# Heavy- and light-chain substitutions in an antibody Fv against a bacterial transcriptional regulator

The target is the C-terminal domain of a bacterial transcriptional regulatory protein, a domain type that commonly binds DNA. The binder is an antibody Fv with a heavy chain (HC) and a light chain (LC), each numbered sequentially along its own sequence.

Target sequence: MAPPSLSVFSCDYLTVDYEKRQVLVDGNEVHLTPMEYKLLLLMIANKGKVLTHNYIVKEVWGYSETGDTKTIRVFMANLRRKIEKNIAKPRFILTEIGVGYRFVDE

Starting design, HC then LC: VH: EVQLQQSGAELVKPGASVKLSCTASGFLVTDYYTHWVKQRPEKGLEWIGRIDVFERDIKYDPKFQDKATITADTSSNTAYLQLSSLTSEDTAVYYCAGERLNSFDYWGQGTTLTVSS VL: DIQMTQSPASLSASVGETVTITCRASGNVGKYVAWYQQKQGKSPQLLVYNANNLADGVPSRFSGSGSGTQYSLKINSLQPEDFGSYYCQHNSGDESTFGGGTKLEIK

The two are predicted to dock like this:
Amino acid sequence: MAPPSLSVFSCDYLTVDYEKRQVLVDGNEVHLTPMEYKLLLLMIANKGKVLTHNYIVKEVWGYSETGDTKTIRVFMANLRRKIEKNIAKPRFILTEIGVGYRFVDE
Amino acid sequence: EVQLQQSGAELVKPGASVKLSCTASGFLVTDYYTHWVKQRPEKGLEWIGRIDVFERDIKYDPKFQDKATITADTSSNTAYLQLSSLTSEDTAVYYCAGERLNSFDYWGQGTTLTVSS
Amino acid sequence: DIQMTQSPASLSASVGETVTITCRASGNVGKYVAWYQQKQGKSPQLLVYNANNLADGVPSRFSGSGSGTQYSLKINSLQPEDFGSYYCQHNSGDESTFGGGTKLEIK
């Protein structure tokens, strides 16, 4: 018997219910746009790994060669504002300067 | 709410250097370009330069290349403008501004610098 | 590098009037033109980005237009709070240039 399929990601104050497409911060629902939700799922699925700008663009927008760092930064900032309690000391989404972003769950 | 909080007014002597600060809240300094802008009362707005902390890239207007040094500190979420060899021409209000997607969406309150002998 | 020539340098108008401020670029800047308002003693605030998009919270009496080298900011039905200084800006690539500014005063 496979382990229970994870229909819910939960870490600290963040909960993501994949079946309901629902994100909770301290038990309160927060609204993510479709692209923000897709980005969050990508980050959680790759937790612990540093995702480069090019990888994120390819996986979320399907582009293989754009280099639009500003666009990725806007989406990351918006996502942080919705799921981080302290933007100055992020709990989940860390910036790896010159490289990309990393999601941490510990 | 996004805010850019700048350091207080400075009174300095000619020939000295000064370092002005711009601390962000609601944004990480790595999430946007930080620009610096000079304004003398009758000269309008002059772009000094900007820092892209994420890419470790700094650009200056040629007029300020030998006057200004832009840096940032990620741990304090603060950008800095250092001005060297100050003269009376450097007396102005200095703004920091945050750029997201090709425009300066956020502005600090400005820091007045007075260079007086 | 790009120069932005803004006109007029000053403008007197009455509440309720419509005014237009223009900005000419020394080369084609695409749509990378922004407009800022600066009230006396305050920081600049973004009004228009990418030539013709209003920033959030900006009243619809403001509008931007233009292409190539010619750009305009139009203010319909001036209100008392609209008096102050206005600046156009090109911000593209790794450089930025402001126009000389327009001081809009009550008549």

All structures and binding effects here are model predictions, and experiments could show something different.

The starting design sits mostly through its HC on a target surface rich in positive charge. HC Asp31, Asp52 and Glu99 form salt bridges with target Arg80, Arg73 and Lys70, respectively. HC Phe54 lies against target Arg73, Thr95, Gly98, Gly100 and Tyr101, and its backbone hydrogen-bonds with that of Gly98. HC Leu28 covers target Arg80, Ile87 and Ala88, while HC Arg100 and Leu101 reach target Val74. Each trial below alters the parent, meaning the best design so far; the first parent is the starting design.

**Trial 1.** Two substitutions in CDR-H1 are made together, HC G26L and HC Y33P. Gly26 only grazes target Arg81 and Ile87, whereas Tyr33 packs against target Lys70. Consider the pair, which is predicted to improve binding; both changes carry forward into a new parent. Leu26 still makes only light contact with Arg81 and Ile87, and Pro33 lightly meets target Arg73. The clearer gains are at neighbors: HC Leu28 reaches target Pro90, the HC Thr30 backbone hydrogen-bonds to Arg73, and HC Tyr32 packs on Val74, although HC Phe27 leaves Arg81. The benefit is therefore probably indirect, and the pair is not separated.

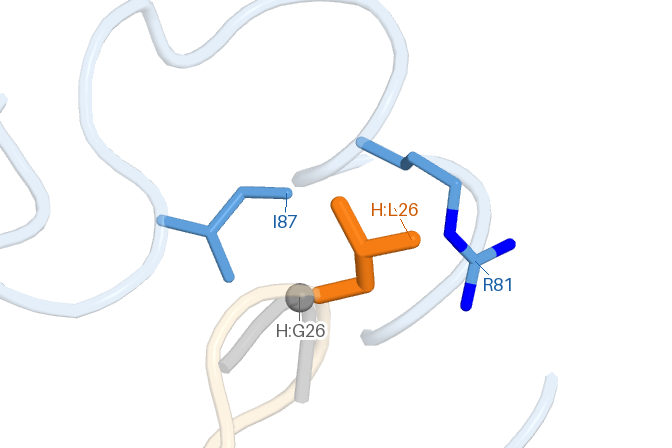
HC G26L, with the old side chain in gray, the new one in orange, and target Arg81 and Ile87 in blue. Dashes in these pictures mark polar contacts in a single prediction; a bond that most other predictions lack is treated as absent in the text.

**Trial 2.** HC Y32L and HC R100D are introduced together. In the parent, Tyr32 in CDR-H1 and Arg100 in CDR-H3 both pack on target Val74. The binder carrying these substitutions is predicted to match the parent in binding the target, and the parent stays. Leu32 and Asp100 both keep their contact with Val74, which may be why little changes. Elsewhere HC Tyr106 gains a hydrogen bond to target Arg81, while the HC Thr30 backbone bond to Arg73, HC Asp31 packing on Ala77 and HC Leu101 packing on Lys70 are lost.

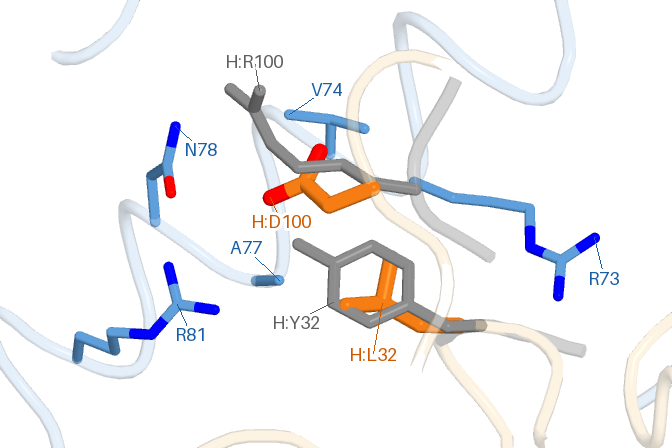
HC Y32L and R100D, with target Arg73, Val74, Ala77, Asn78 and Arg81.

**Trial 3.** HC F54A and HC E99D are combined. Phe54 in CDR-H2 packs on target His53, Arg73, Thr95, Gly98, Gly100 and Tyr101, and Glu99 in CDR-H3 holds a salt bridge with target Lys70. Computed against the parent, the outcome is negative for binding, so neither change is kept. Ala54 retains only the backbone hydrogen bond with Gly98, and Asp99 has no lasting target contact. The lost aromatic surface and the lost salt bridge are both plausible causes, and this trial cannot apportion them.

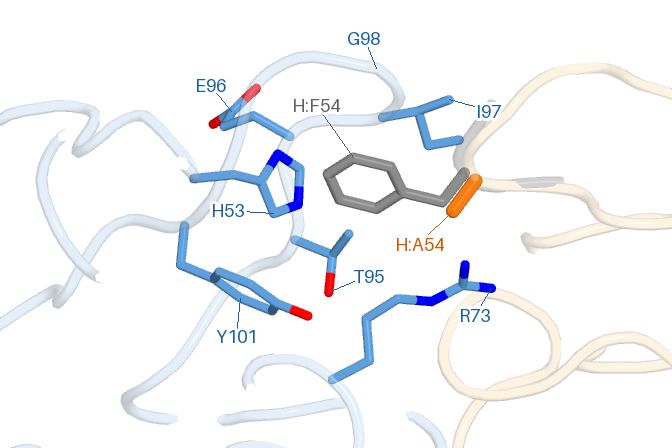
HC F54A, with target His53, Arg73, Thr95, Glu96, Ile97, Gly98 and Tyr101.

**Trial 4.** The single substitution HC Y32R replaces the CDR-H1 tyrosine that packs on target Val74. If the binder undergoes Y32R, its complex with the target is predicted to form far less readily, and the parent stands. Arg32 makes only slight contact with target Arg73, and HC Leu101 no longer packs on Lys70. A likely reason is that a charged side chain is a poor substitute for a largely nonpolar ring beside valine.

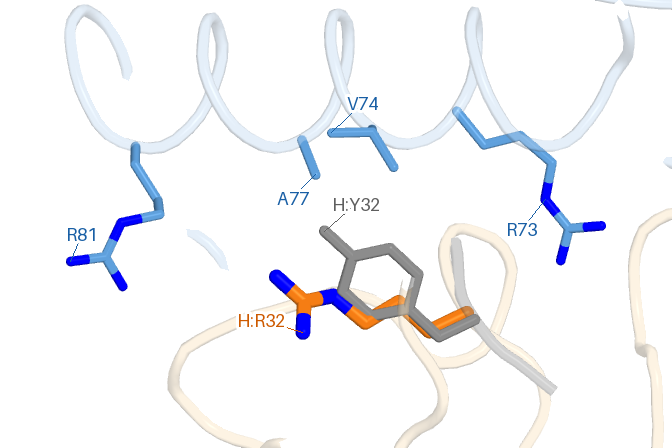
HC Y32R, with target Arg73, Val74, Ala77 and Arg81.

**Trial 5.** The substitution LC G93A falls in CDR-L3, where Gly93 lightly touches target Lys70. Consider G93A, which is predicted to leave binding alone; the parent is retained. Ala93 has no steady contact with the target, and HC Asn77 stops packing on target Ala88. A small, uncharged methyl group offers lysine little, which fits the flat result.

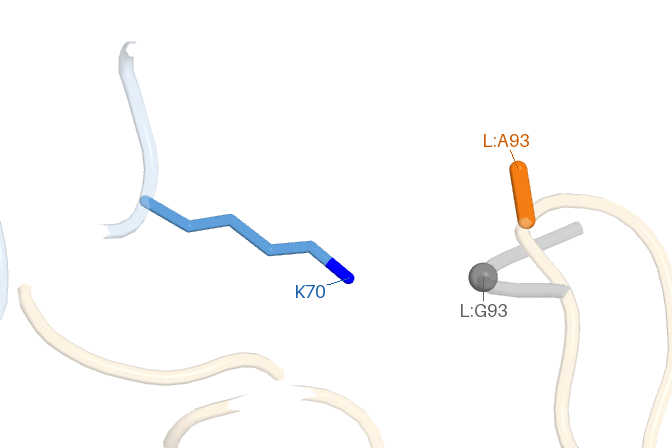
LC G93A, with target Lys70.

**Trial 6.** HC D31M and HC R56A are made together. Asp31 in CDR-H1 forms a salt bridge with target Arg80, packs on Ala77 and hydrogen-bonds to Arg73 through its backbone. Arg56 in CDR-H2 packs on target Ile97 and hydrogen-bonds to its backbone. The doubly substituted binder is predicted to underperform the parent by a wide margin, and both changes are dropped. The model offers no placement reliable enough to read new contacts from. Loss of the negative charge facing Arg80 may contribute, but the two effects are not separated.

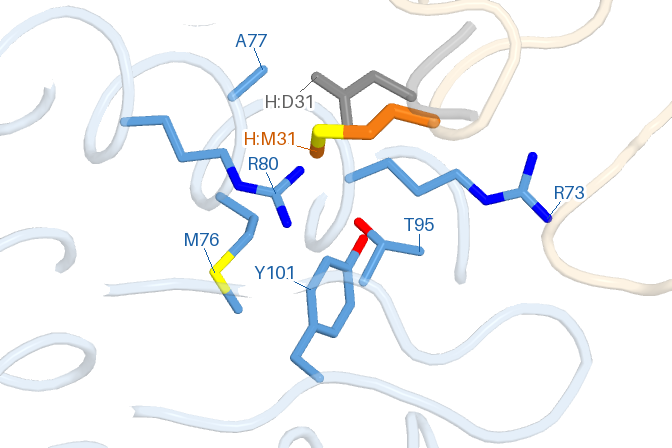
HC D31M, with target Arg73, Met76, Ala77, Arg80, Thr95 and Tyr101.

**Trial 7.** HC D31S alters Asp31 alone, the residue that bridges to target Arg80, packs on Ala77 and hydrogen-bonds to Arg73 through its backbone. Computed D31S against the parent gives an outcome negative for binding, and Asp31 remains. Ser31 keeps the backbone hydrogen bond to Arg73 but loses the other two contacts; HC Asn77 also leaves Ala88. Serine carries no charge to pair with arginine, which probably accounts for at least part of the loss.

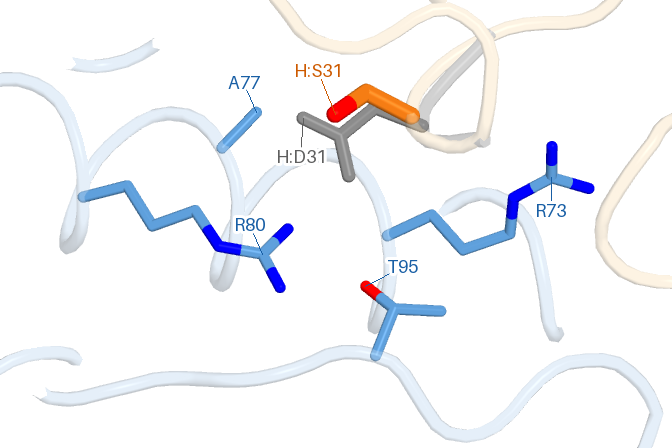
HC D31S, with target Arg73, Ala77, Arg80 and Thr95.

**Trial 8.** HC D31S returns, now joined by HC V53I in CDR-H2. Asp31 has the contacts just described, and Val53 lightly touches target Ile97. If the binder undergoes both substitutions, its complex is predicted to form far less readily, and the parent is unchanged. No dependable arrangement emerges from the model, so contacts cannot explain the size of the drop. Since D31S alone is already predicted to be harmful, V53I may add to the damage, perhaps because its larger side chain fits poorly.

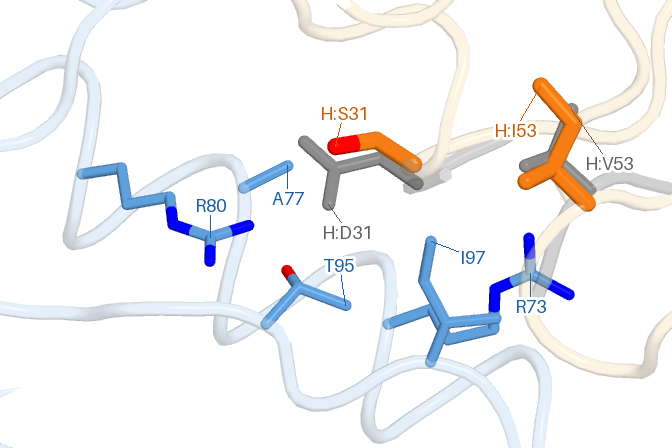
HC D31S and V53I, with target Arg73, Ala77, Arg80, Thr95 and Ile97.

**Trial 9.** HC F27P and HC Y32E both change CDR-H1. Phe27 has a light contact with target Ile87, and Tyr32 packs on target Val74. Consider this pair, which is predicted to worsen binding greatly; neither substitution is adopted. Again the modelled complex is too uncertain to supply new contacts. Placing a charged glutamate where a ring meets valine is one plausible cause, but F27P may share the blame.

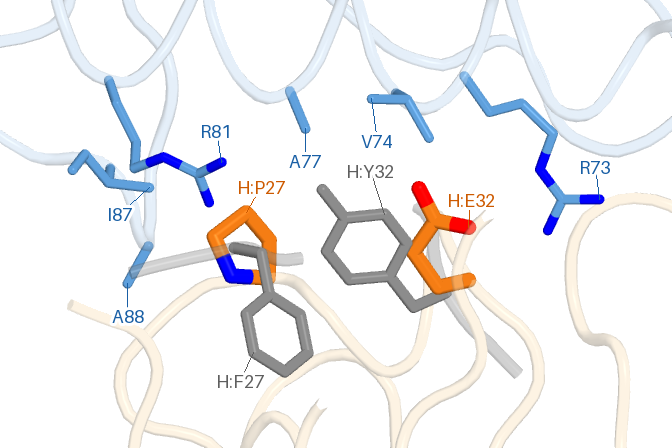
HC F27P and Y32E, with target Arg73, Val74, Ala77, Arg81, Ile87 and Ala88.

**Trial 10.** HC T30W and HC P33Q are introduced together. Thr30 packs on target Thr95 and Ile97 and hydrogen-bonds to Arg73 through its backbone; Pro33 lightly touches Arg73. The binder carrying both is predicted to underperform the parent, which is kept. Trp30 preserves all of Thr30's contacts and adds a hydrogen bond to Thr95, while Gln33 grazes Lys70 and Arg73. HC Phe27 gains packing on Ala77 and Arg81, and HC Arg100 a hydrogen bond to Asn78, but HC Tyr32 leaves Val74 and HC Asn77 leaves Ala88. These mixed changes do not clearly explain the decline.

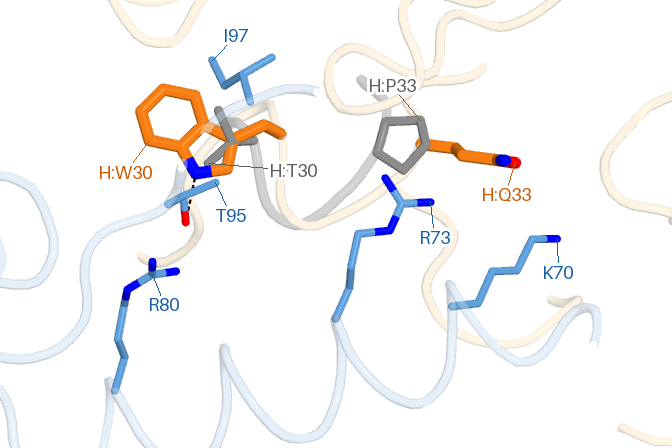
HC T30W and P33Q, with target Lys70, Arg73, Arg80, Thr95 and Ile97.

**Trial 11.** HC P33I tests position 33 alone, where Pro33 has only a slight contact with target Arg73. Computed P33I against the parent gives a predicted outcome flat for binding, and proline stays. Ile33 lightly touches both Lys70 and Arg73. The HC Thr30 backbone bond to Arg73, HC Tyr32 packing on Val74 and HC Asn77 packing on Ala88 all disappear. Why these losses cost so little is unclear from the contacts.

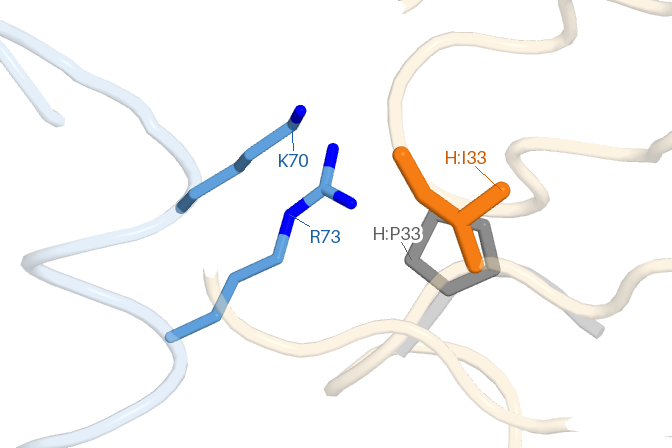
HC P33I, with target Lys70 and Arg73.

**Trial 12.** HC F54D and HC L101Q are paired. Phe54 packs broadly on target His53, Arg73, Thr95, Gly98, Gly100 and Tyr101, and Leu101 packs on target Lys70 and Val74. If the binder undergoes both substitutions, its complex is predicted to form less readily, and the parent persists. Asp54 gains a salt bridge with Arg73 and hydrogen bonds to His53 and the Gly98 backbone, keeping its own backbone bond with Gly98. HC Glu55 also bridges to Arg73, but Gln101 keeps only Val74, and the HC Thr30 backbone bond to Arg73 is lost. The new polar contacts apparently do not repay the lost nonpolar packing.

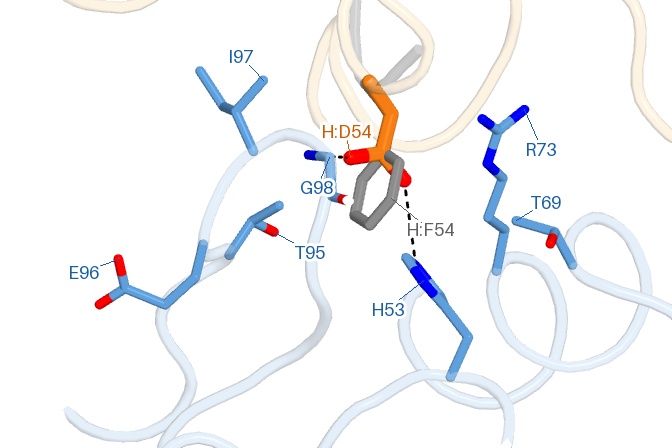
HC F54D, with target His53, Thr69, Arg73, Thr95, Glu96, Ile97 and Gly98.

**Trial 13.** HC F54K replaces the same broadly packed phenylalanine, this time by itself. Consider F54K, which is predicted to worsen binding, leaving Phe54 in the parent. Lys54 still packs on target Arg73, Thr95 and Tyr101 and keeps the backbone bond with Gly98, but it gives up His53, Gly100 and the packing on Gly98. HC Asn102 gains packing on Lys70. A positive charge next to Arg73 is a likely source of the penalty.

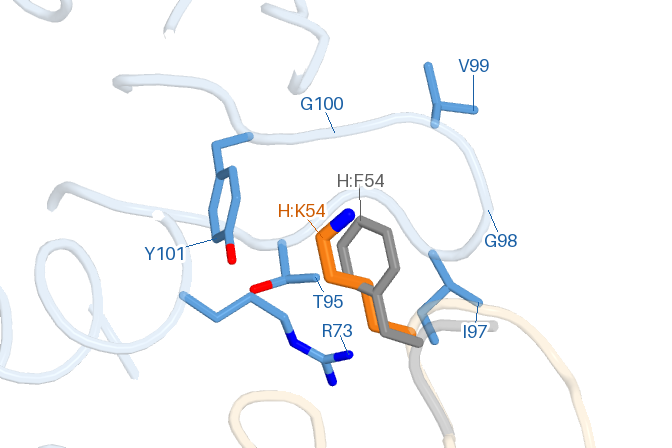
HC F54K, with target Arg73, Thr95, Ile97, Gly98, Val99, Gly100 and Tyr101.

**Trial 14.** HC F54Y exchanges one aromatic residue for another at this position, where Phe54 has the contacts listed in trial 12. The binder carrying F54Y is predicted to outperform the parent in binding the target, and Tyr54 carries forward. It packs on target Thr69, Arg73, Thr95, Gly98 and Tyr101, keeps the backbone bond with Gly98, and adds a side-chain hydrogen bond to the backbone of Gly100. HC Glu55 gains a hydrogen bond to Thr69. Tyrosine probably helps by retaining an aromatic ring while adding a polar hydroxyl.

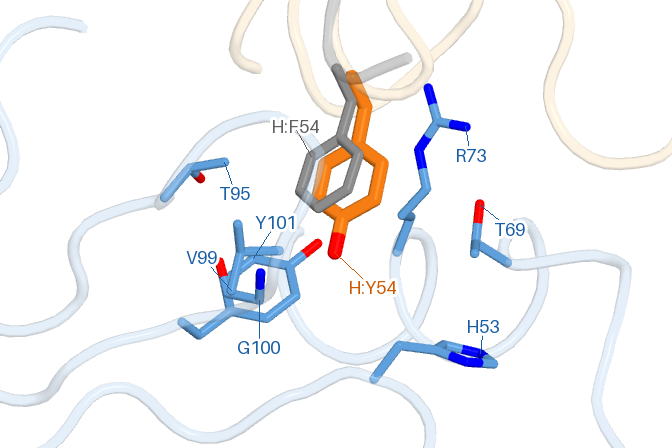
HC F54Y, with target His53, Thr69, Arg73, Thr95, Val99, Gly100 and Tyr101.

**Trial 15.** HC E99D and LC G93D are made together in the Tyr54 parent. Glu99 forms a salt bridge with target Lys70, which Gly93 only lightly touches. Computed against the parent, the pair is predicted to be positive for binding, and both substitutions are kept. Asp99 has no steady target contact, while LC Asp93 forms a salt bridge with Lys70. The LC thus appears to take over the charge pairing, though the pair leaves each share of the gain unknown.

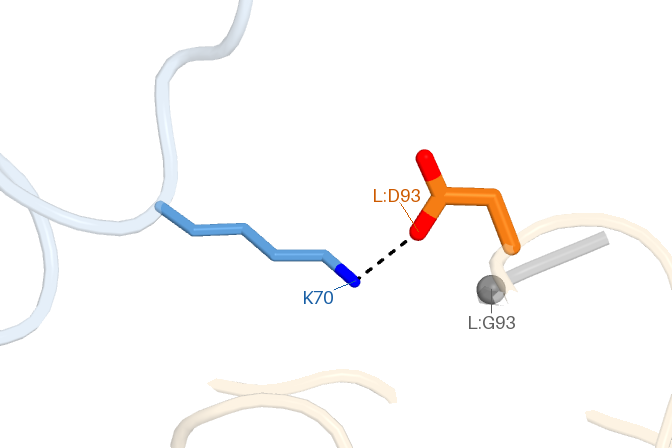
LC G93D, with target Lys70.

The design from trial 15 is the overall best. It carries HC G26L, Y33P, F54Y and E99D with LC G93D, and is predicted to bind far better than the starting design.

Final design, HC then LC: VH: EVQLQQSGAELVKPGASVKLSCTASLFLVTDYPTHWVKQRPEKGLEWIGRIDVYERDIKYDPKFQDKATITADTSSNTAYLQLSSLTSEDTAVYYCAGDRLNSFDYWGQGTTLTVSS VL: DIQMTQSPASLSASVGETVTITCRASGNVGKYVAWYQQKQGKSPQLLVYNANNLADGVPSRFSGSGSGTQYSLKINSLQPEDFGSYYCQHNSDDESTFGGGTKLEIK

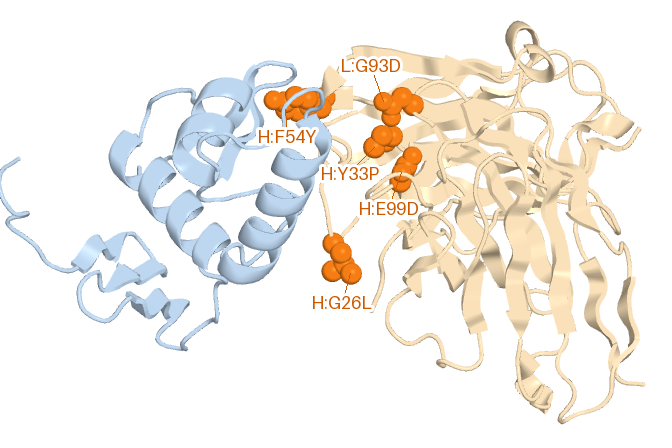
The whole final complex, with the target in pale blue, the binder in pale orange, and side chains that differ from the start as orange spheres.

**What this target wants from a binder.** The predictions favor an aromatic side chain at HC 54, set among target Arg73, Thr95, Gly98 and Tyr101. Tyrosine is preferred to phenylalanine there, and lysine is disfavored; alanine and aspartate also appear in losing designs, but each alongside another change. Negative charge suits the target's basic patch where it finds a partner: HC Asp31 with Arg80, HC Asp52 with Arg73, and LC Asp93 with Lys70. Asp31 has the firmest support, since serine alone weakens predicted binding, whereas Asp52 is never varied and Asp93 is tested only together with HC E99D.

At HC 32, a nonpolar or aromatic side chain beside Val74 is favored. Arginine is strongly disfavored, and glutamate looks risky, though it was tried only with F27P. HC 33 tolerates proline or isoleucine. HC Leu28, Thr30, Arg56 and Leu101 also contribute contacts in the final model, but their individual value is not isolated. The main things to avoid are extra positive charge facing Arg73, loss of the acid facing Arg80, and trading the packed ring at HC 54 for polar contacts alone.